The target is a leucine-rich repeat-containing N-terminal plant-type domain-containing protein from Rhododendron, possibly just one domain of it: MPKLPSPFPPAFLYFLLTLMPFLVIPQSPTDQTRTTLLTIKQQWGNPSQLSSWNNSSRPCSWPEITCTNGVVTGLNLTNYNIIEPIPPSICDLKNLTMLDLSFNDIPGNFPKILYNCSNLQYLDLSQNYFVGPIPSDINRLSSSLWYIASAPTTSPAKSLGR

The starting binder is a nanobody, numbered sequentially along its chain: QVQLQESGGGVVGPGGSLRLACAFSGRTDGIKVAAWFRQTPGEERDFVAAISLKKGRTSYGDFVEGRFTITRDNAKNTVNLQMNFLKPEDTADYYCAAMDPQTEFNSYIYWGQGTQVTVSS

Backbone model:
């Protein structure tokens, strides 16, 4: 039984301890952002290049992160040897305006999960292994978008960088 | 140039298993990533699985749900897809792909001819 310097009787302390599962302790915005980014890092296989991403530092101090007024607004992961799909939780970064994932090894189809990133202004998916046509519903991307690069990779018989 | 040949497709009942193989030939030392895609009539090719040939890191499409495993055998220049707990919706043509970034800024994808997988009740 923990002893606390408290005016409360011991039975009250036991009662509080048994009620702790019903309390939701809200996370700070910085803690929520850090948790989201660490989840993304894990889903990308914990690459050693993201070793700066840890529980003991602030996301705005990480080399890959751009912050505006203390809020994460940019994520630059060019040439990070990412092979895993873009996690849907990336759009939980509600203030994200810039996402650069160029020069990685991401395979698959166009990542429609990015439709949920409603504040994107800049998106670079070029120089990956995305396959297939630009989706017919591409207009669902953020209305704020002013730059998009997603040049598909092609076989040697088709073209050089079209 | 890389040539790809798939094998191992066939017909199985629901809950069954198949093992697909993809054999590479030609100039294979530049291949960075190998992948499997699948296609049903009238649809685009859907991503199934990928593996980095040097590091062995893997990636899977959402619909896989832990049922498939991609593996490599670099000594044999093969990549395999073990498919377990097959469902009728897994019925498709399965294509192997090899991704070789060696020729300039653009990545190149080489495709196999495909192998049919049919899951019938």
């Amino acid at each position: 039984m923990p002893k606390l310097p408290s005016p409360f009787p011991p039975a009250f302390l036991y009662f509080l301890l048994t009620l702790m599962p019903f309390l939701v302790i809200p996370q700070s915005p910085t803690d929520q952002t850090r948790t989201t980014l660490l989840t993304i890092k894990q889903q990308w296989g914990n690459p050693s290049q993201l070793s700066s991403w840890n529980n003991s530092s602030r996301p705005c101090s990480w080399p890959e992160i751009t912050c505006t007024n203390g809020v994460v607004t940019g994520l630059n992961l060019t040439n990070y040897n990412i092979i895993e799909p873009i996690p849907p939780s990336i759009c939980d970064l509600k203030n994200l305006t810039m996402l650069d994932l160029s020069f990685n090894d991401i395979p698959g189809n166009f990542p429609k999960i990015l439709y949920n990133c409603s504040n994107l202004q800049y998106l670079d998916l070029s120089q990956n292994y995305f396959v297939g046509p630009i989706p017919s519903d591409i207009n669902r991307l953020s209305s704020s978008l002013w730059y998009i690069a997603s040049a598909p990779t092609t076989s040697p018989a088709k073209s050089l960088g079209r | 140039q890389v040539q790809l040949q798939e094998s191992g497709g066939g017909v199985v009942g629901p809950g069954g298993s198949l093992r697909l193989a993809c054999a590479f030939s030609g100039r294979t030392d530049g291949i960075k990533v190998a992948a499997w895609f699948r296609q049903t009539p009238g649809e685009e090719r859907d991503f199934v699985a990928a593996i980095s040939l040097k590091k062995g890191r893997t990636s899977y499409g959402d619909f896989v749900e832990g049922r498939f495993t991609i593996t490599r055998d670099n000594a044999k220049n093969t990549v395999n897809l073990q498919m377990n707990f097959l469902k009728p919706e897994d019925t498709a043509d399965y294509y192997c792909a090899a991704m070789d970034p060696q020729t300039e800024f653009n990545s190149y994808i080489y495709w196999g001819q495909g192998t049919q997988v049919t899951v019938s009740s």

Every structure and outcome here is a computed prediction, and no binding has been measured.

The first trial is P101->R/Q102->K/N106->G, all in the binder's CDR3 loop. P101 grazes the target's Y129, N106 grazes its Q127, and Q102 has no lasting contact. Does this weaken or strengthen the predicted association? It strengthens it, and the variant becomes the template that later trials build on. K102 forms a salt bridge with the target's D105, hydrogen-bonds to the backbone of its N104 and lies against its F103, Q127 and Y129. R101 and G106 remain marginal. Lysine's long stem and charged tip suit aromatic rings beside an acid, so it is the likeliest contributor, though it is not tested alone.

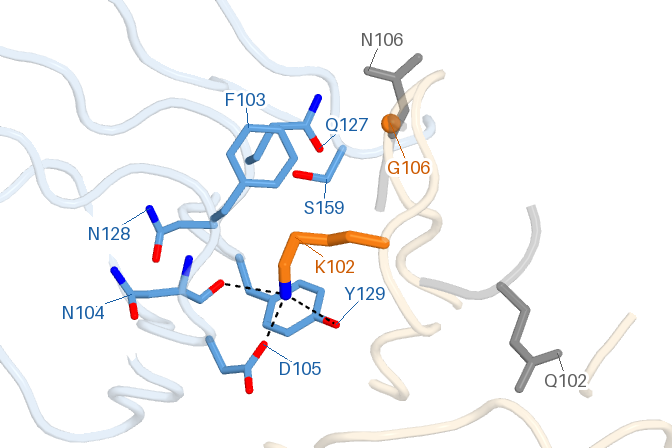
Q102->K and N106->G near the target's F103, D105, Q127 and Y129, with old side chains in gray, new ones in orange and target residues in blue. Here and below, any dashes link polar atoms that lie close in one sampled model; the text counts only contacts that most of the models share.

Next is G106->L/Y108->D/I109->L, also in CDR3. G106 brushes the target's Q127, I109 brushes its Y129, V131 and P156, and Y108 makes no regular contact. Does the variant gain or lose predicted affinity? It loses a great deal. L106 reaches the target's I134, while D108 and L109 find no partner. The binder shifts, and its V33 leaves the target's I83. Bulk in place of a flexible glycine may help pull the loop out of position.

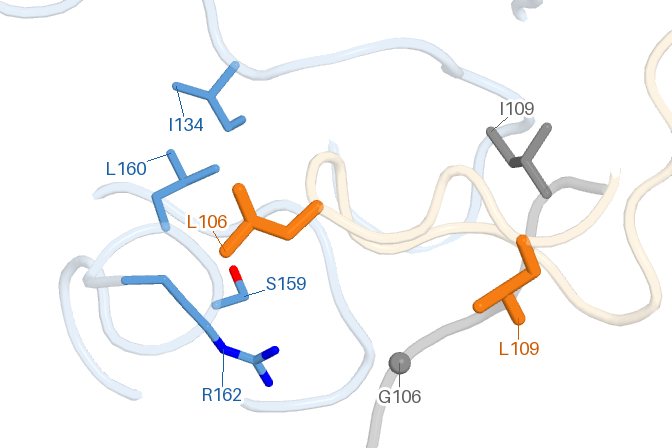
I109->L and G106->L with the target's I134, S159, L160 and R162.

In S59->N/S107->A/I109->L, the CDR2 residue S59 sits lightly by the target's I83, E84, P85 and P107. S107 rests on the target's Y129, and I109 skims that ring and its neighbors. Does this do anything to modelled binding? Yes, it weakens it. The binder docks differently, with N59 over by the target's G108, N109 and V131, A107 just reaching its P152, and L109 free. Even modest changes, it seems, can together unseat this arrangement.

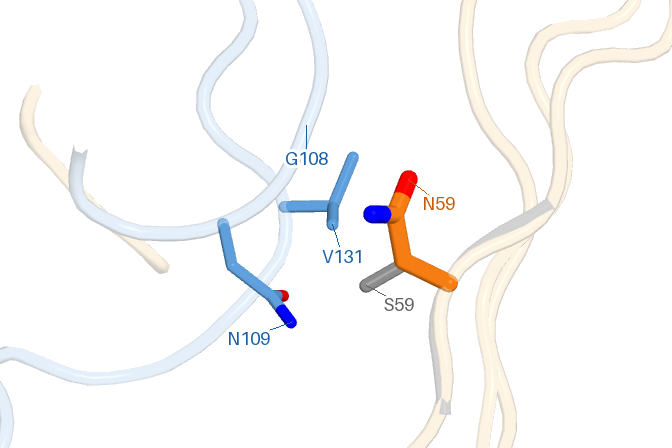
S59->N with the target's G108, N109 and V131.

R57->V/T103->E/I109->E removes a well-connected CDR2 arginine. R57 pairs with the target's E84, leans on its I83 and hydrogen-bonds to the backbone of its W44 and N81. T103, beside the target's Q127, and I109 touch only lightly. Is this predicted to harm or help the complex? It is very harmful. The binder takes another pose, with V57 on the target's P85 and P107, E103 still marginal and E109 unengaged. Valine can supply neither the charge nor the hydrogen bonds, which probably accounts for part of the loss.

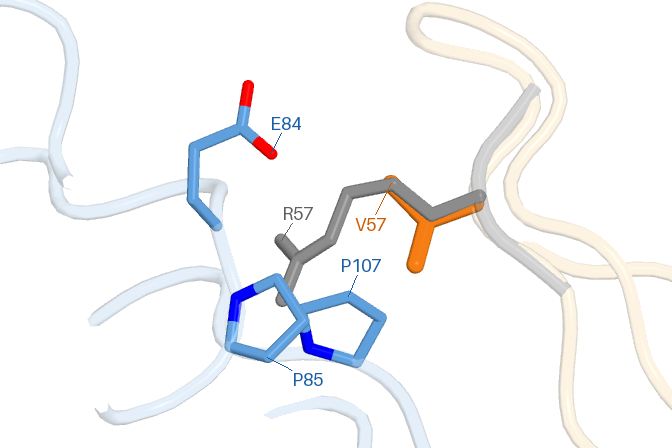
R57->V with the target's E84, P85 and P107.

Now take A50->G/S59->Y/D100->K. A50, in CDR2, sits against the target's P107, S59 is at the edge of its I83 to P85 stretch, and D100, in CDR3, has a backbone hydrogen bond to its Y129. Which is predicted to bind more tightly, variant or template? The template, by far. The variant has no reliable placement, so its contacts cannot be read. Losing alanine's methyl, crowding position 59 and reversing a charge are all possible causes.

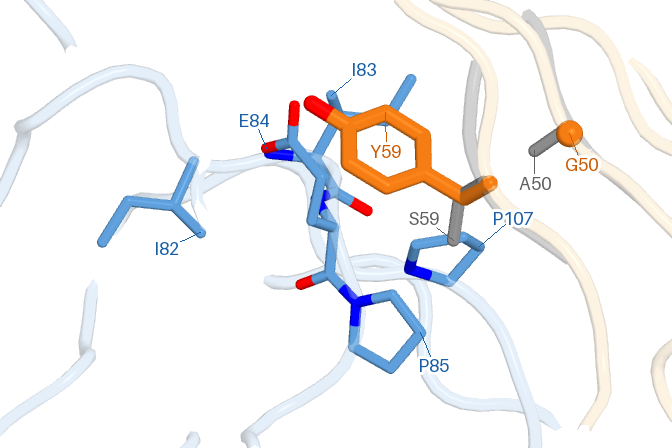
S59->Y and A50->G with the target's I83, E84, P85 and P107.

S59->D/G106->K puts charges at two lightly engaged sites, one near the target's I83 and E84, the other near its Q127. Is the variant expected to bind worse? Yes, much worse, and the model cannot settle on a complex. Aspartate might be repelled by the target's E84, but neutral replacements of S59 also appear in losing variants, so fit may matter as much as charge.

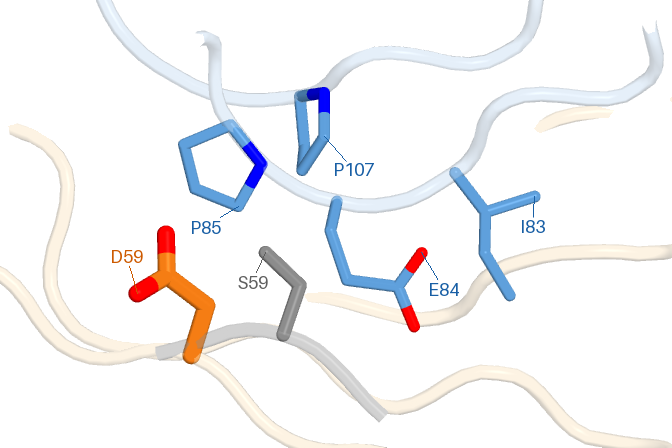
S59->D with the target's I83, E84, P85 and P107.

With S52->D/Y108->L, the residues replaced are a CDR2 serine that skims the target's I83 and a tyrosine with no firm partner. Does the predicted association weaken or strengthen? It does neither to any clear degree, and the template stays. L108 meets the target's T154, while D52 lands near the like charge of its D105. The binder's F47 gains the target's P85 but loses a backbone hydrogen bond to its N109. Gains and costs may simply cancel.

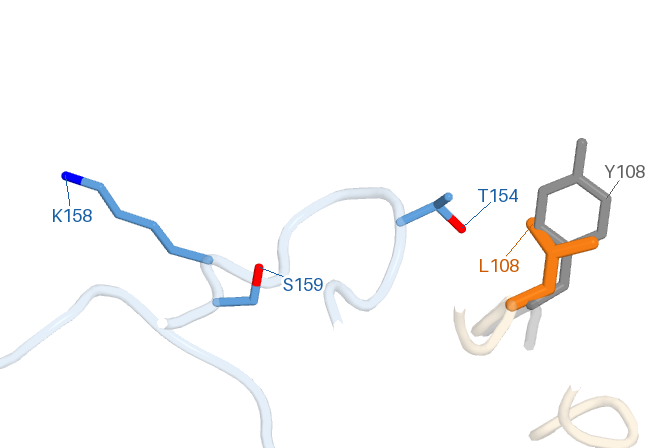
Y108->L with the target's T154, K158 and S159.

M99->V/F105->Y/S107->A returns to CDR3. M99 lies across the target's P107 and Y129, S107 also meets that tyrosine, and F105 has no consistent contact. Is predicted affinity gained or lost? It is lost, heavily, and no trustworthy pose emerges. Both residues that touch the target's Y129 get shorter here, which could leave its ring poorly covered.

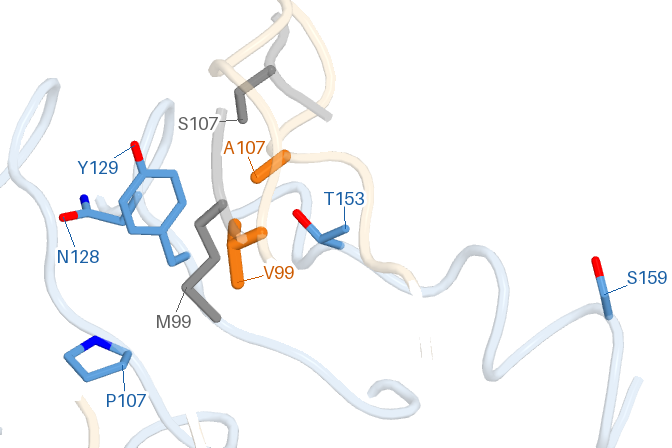
S107->A and M99->V with the target's P107, Y129 and T153.

R57->Y/D100->R replaces the arginine paired with the target's E84 and the aspartate whose backbone bonds to its Y129. Does modelled binding change at all? Yes, it weakens sharply. The binder slides, leaving Y57 on the target's I83 without arginine's salt bridge or hydrogen bonds, and R100 only grazing the target's Y129. Nonpolar contact alone appears to be a poor substitute at 57, though position 100 may share the blame.

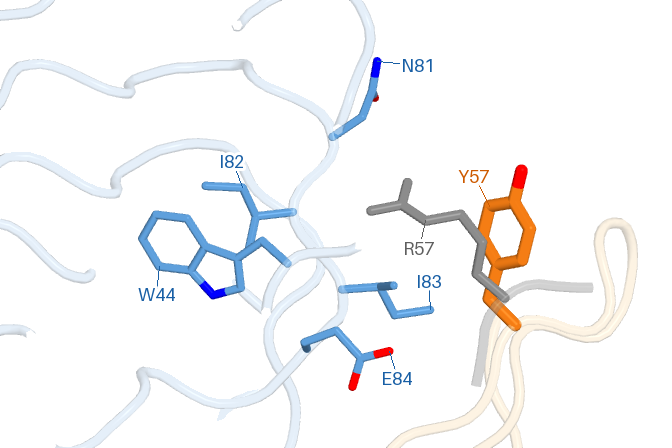
R57->Y with the target's W44, N81, I83 and E84.

S52->A/S59->N alters two CDR2 serines, both in slight contact with the target's I83. Is it harmful or helpful in the prediction? Decidedly harmful. A52 loses touch, while N59 hydrogen-bonds to the backbone of the target's I83 and presses against its E84 and P85. But the binder moves, its V33 comes off the target's I83, and its M99 comes off the target's P107. Better local contacts may be coming at the expense of the overall fit.

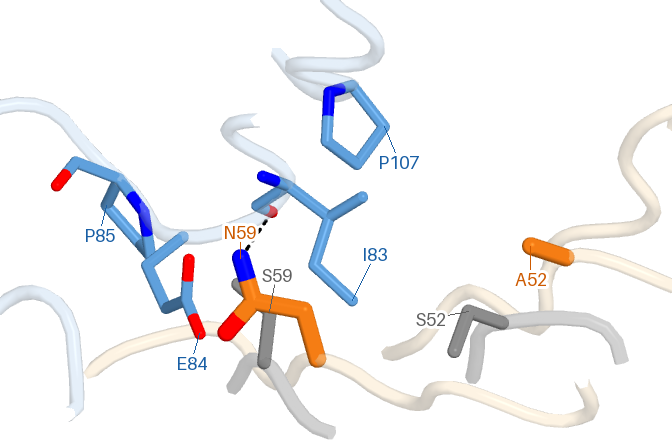
S59->N and S52->A with the target's I83, E84, P85 and P107.

In R57->D/S59->M/S107->Y, the partner of the target's E84 becomes an acid, and the serines by its I83 and Y129 become bulky. Which does the model favor, this variant or the template? The template, by a wide margin. No dependable complex is found for the variant. Replacing a salt bridge with two like charges is a plausible cause, and crowding could add to it.

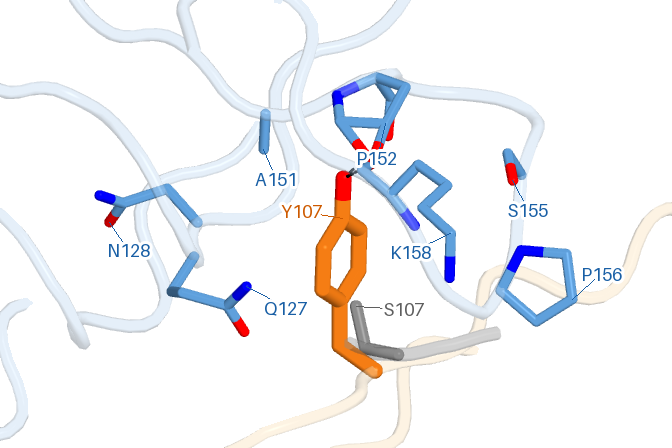
S107->Y with the target's Q127, N128, P152 and P156.

V33->M/S52->T enlarges a CDR1 valine that contacts the target's I83 and Y129, along with the serine that brushes its I83. Is this variant expected to bind worse? No, better, and it becomes the new template. M33 keeps valine's partners and also reaches the target's D105 and P107, while T52 stays peripheral. The binder's S59 gains a hydrogen bond to the backbone of the target's I83, although its K32 gives up a salt bridge to the target's D105. Long, flexible methionine probably fills this largely nonpolar patch better, but the two changes are not separated.

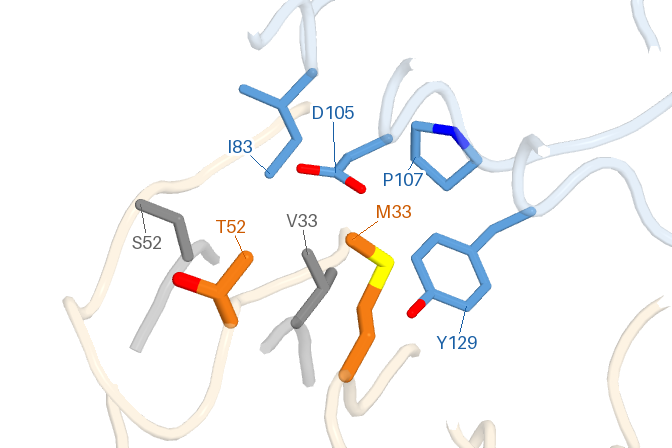
V33->M and S52->T with the target's I83, D105, P107 and Y129.

On this template comes A50->I/S107->N. A50 rests on the target's P107, and S107 now meets its Y129 and T153 and forms a backbone-to-backbone hydrogen bond with its T154. Does the modelled association grow weaker or stronger? Weaker. I50 still touches the target's P107, and N107 keeps its Y129 but swaps the T154 bond for one to the backbone of its N128. The pose shifts, taking the binder's M33 off the target's I83. The larger side chains may be too much for these close quarters.

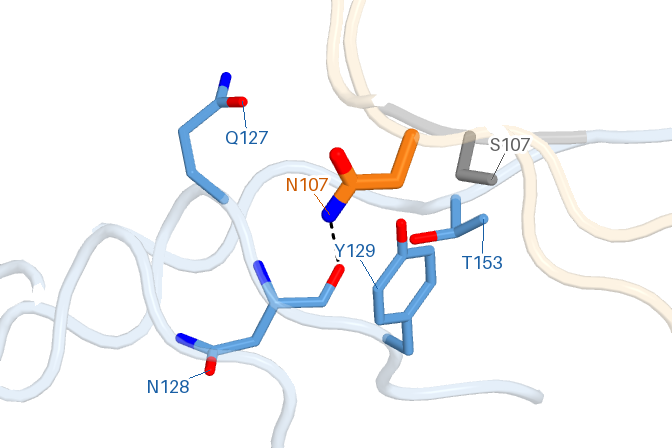
S107->N with the target's Q127, N128, Y129 and T153.

A50->I/S59->M/E104->S changes the alanine on the target's P107, the serine now bonded to the backbone of its I83, and a CDR3 glutamate that grazes its Q127. Does predicted affinity rise or fall? It falls steeply, with no credible pose to inspect. Two larger residues would compete for room around the target's P107, and methionine lacks serine's hydroxyl, so either problem could contribute.

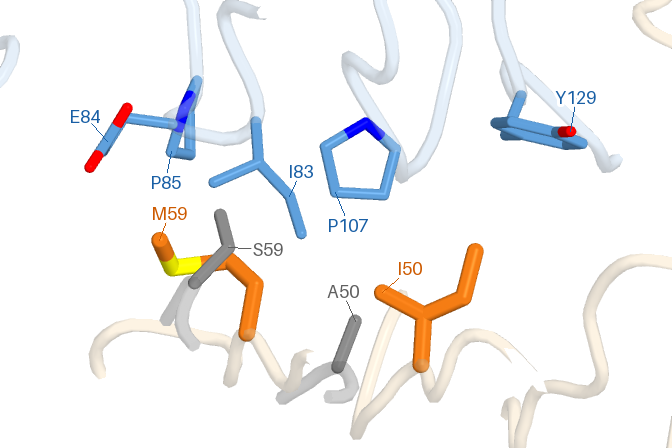
S59->M and A50->I with the target's I83, P85 and P107.

M33->Q/K102->W/I109->L involves three well-engaged residues. M33 spans the target's I83 to Y129 patch, and K102 pairs with its D105. I109 now lies against the target's V131, T153 and T154, with a backbone bond to the last. Does this affect predicted binding? Yes, it weakens it greatly, and the binder cannot be placed with confidence. Glutamine brings polarity to a greasy patch and tryptophan cannot form the salt bridge, though their separate costs are unknown.

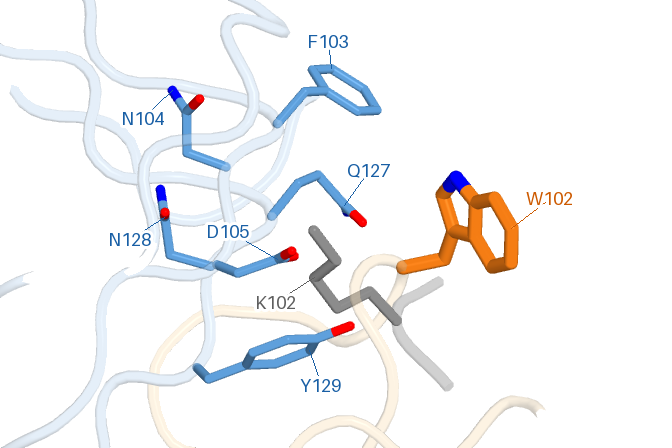
K102->W with the target's F103, D105, Q127 and Y129.

T103->A/Y108->S/I109->F stays within CDR3. T103 has a backbone hydrogen bond to the target's Q127, Y108 leans on its P156, and I109 sits between its V131 and T154. Is the predicted effect harmful or helpful? Neither, it is roughly neutral, so the template is kept. A103 bonds backbone to backbone with the target's N128, S108 loses contact, and F109 lies along the target's Y129, F130 and V131. The new ring may make up for the contacts given away.

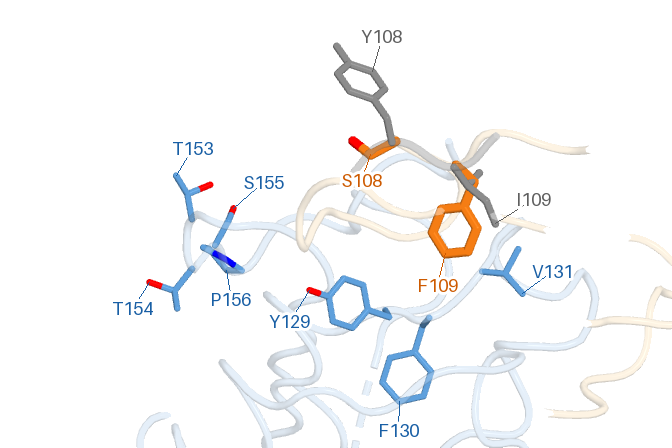
I109->F and Y108->S with the target's Y129, F130, V131 and T154.

The best design overall carries V33->M/S52->T/P101->R/Q102->K/N106->G. It is predicted to bind far better than the start, with a confidently modelled interface: QVQLQESGGGVVGPGGSLRLACAFSGRTDGIKMAAWFRQTPGEERDFVAAITLKKGRTSYGDFVEGRFTITRDNAKNTVNLQMNFLKPEDTADYYCAAMDRKTEFGSYIYWGQGTQVTVSS

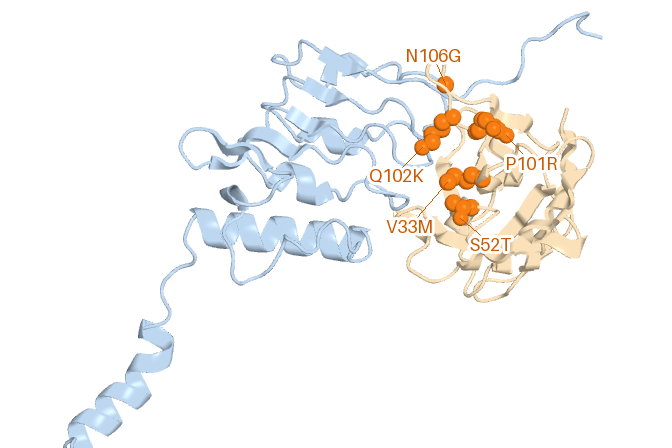
The final complex, with the target in pale blue, the binder in pale orange and side chains that differ from the start as orange spheres.

The predictions favor a binder that covers the target's nonpolar I83, P107 and Y129 and offers positive charges to the acids beside them. That means long, flexible methionines at binder positions 33 and 99, arginine at 57 for the target's E84, and lysine at 102 for its D105. The framework's F37, F47 and W111 add aromatic contact around the target's G108 and V131.

Small residues are favored between these anchors: alanine at 50, serine at 59 and 107, and possibly glycine at 106. Position 108 looks tolerant, and 109 appears to accept isoleucine or phenylalanine, while leucine and glutamate there occur only in losing variants. The predictions argue against removing the charges at 57 and 102, adding bulk at 50, 59 or 107, or making 100 basic. Since every trial combines changes, each of these single-position preferences remains an inference.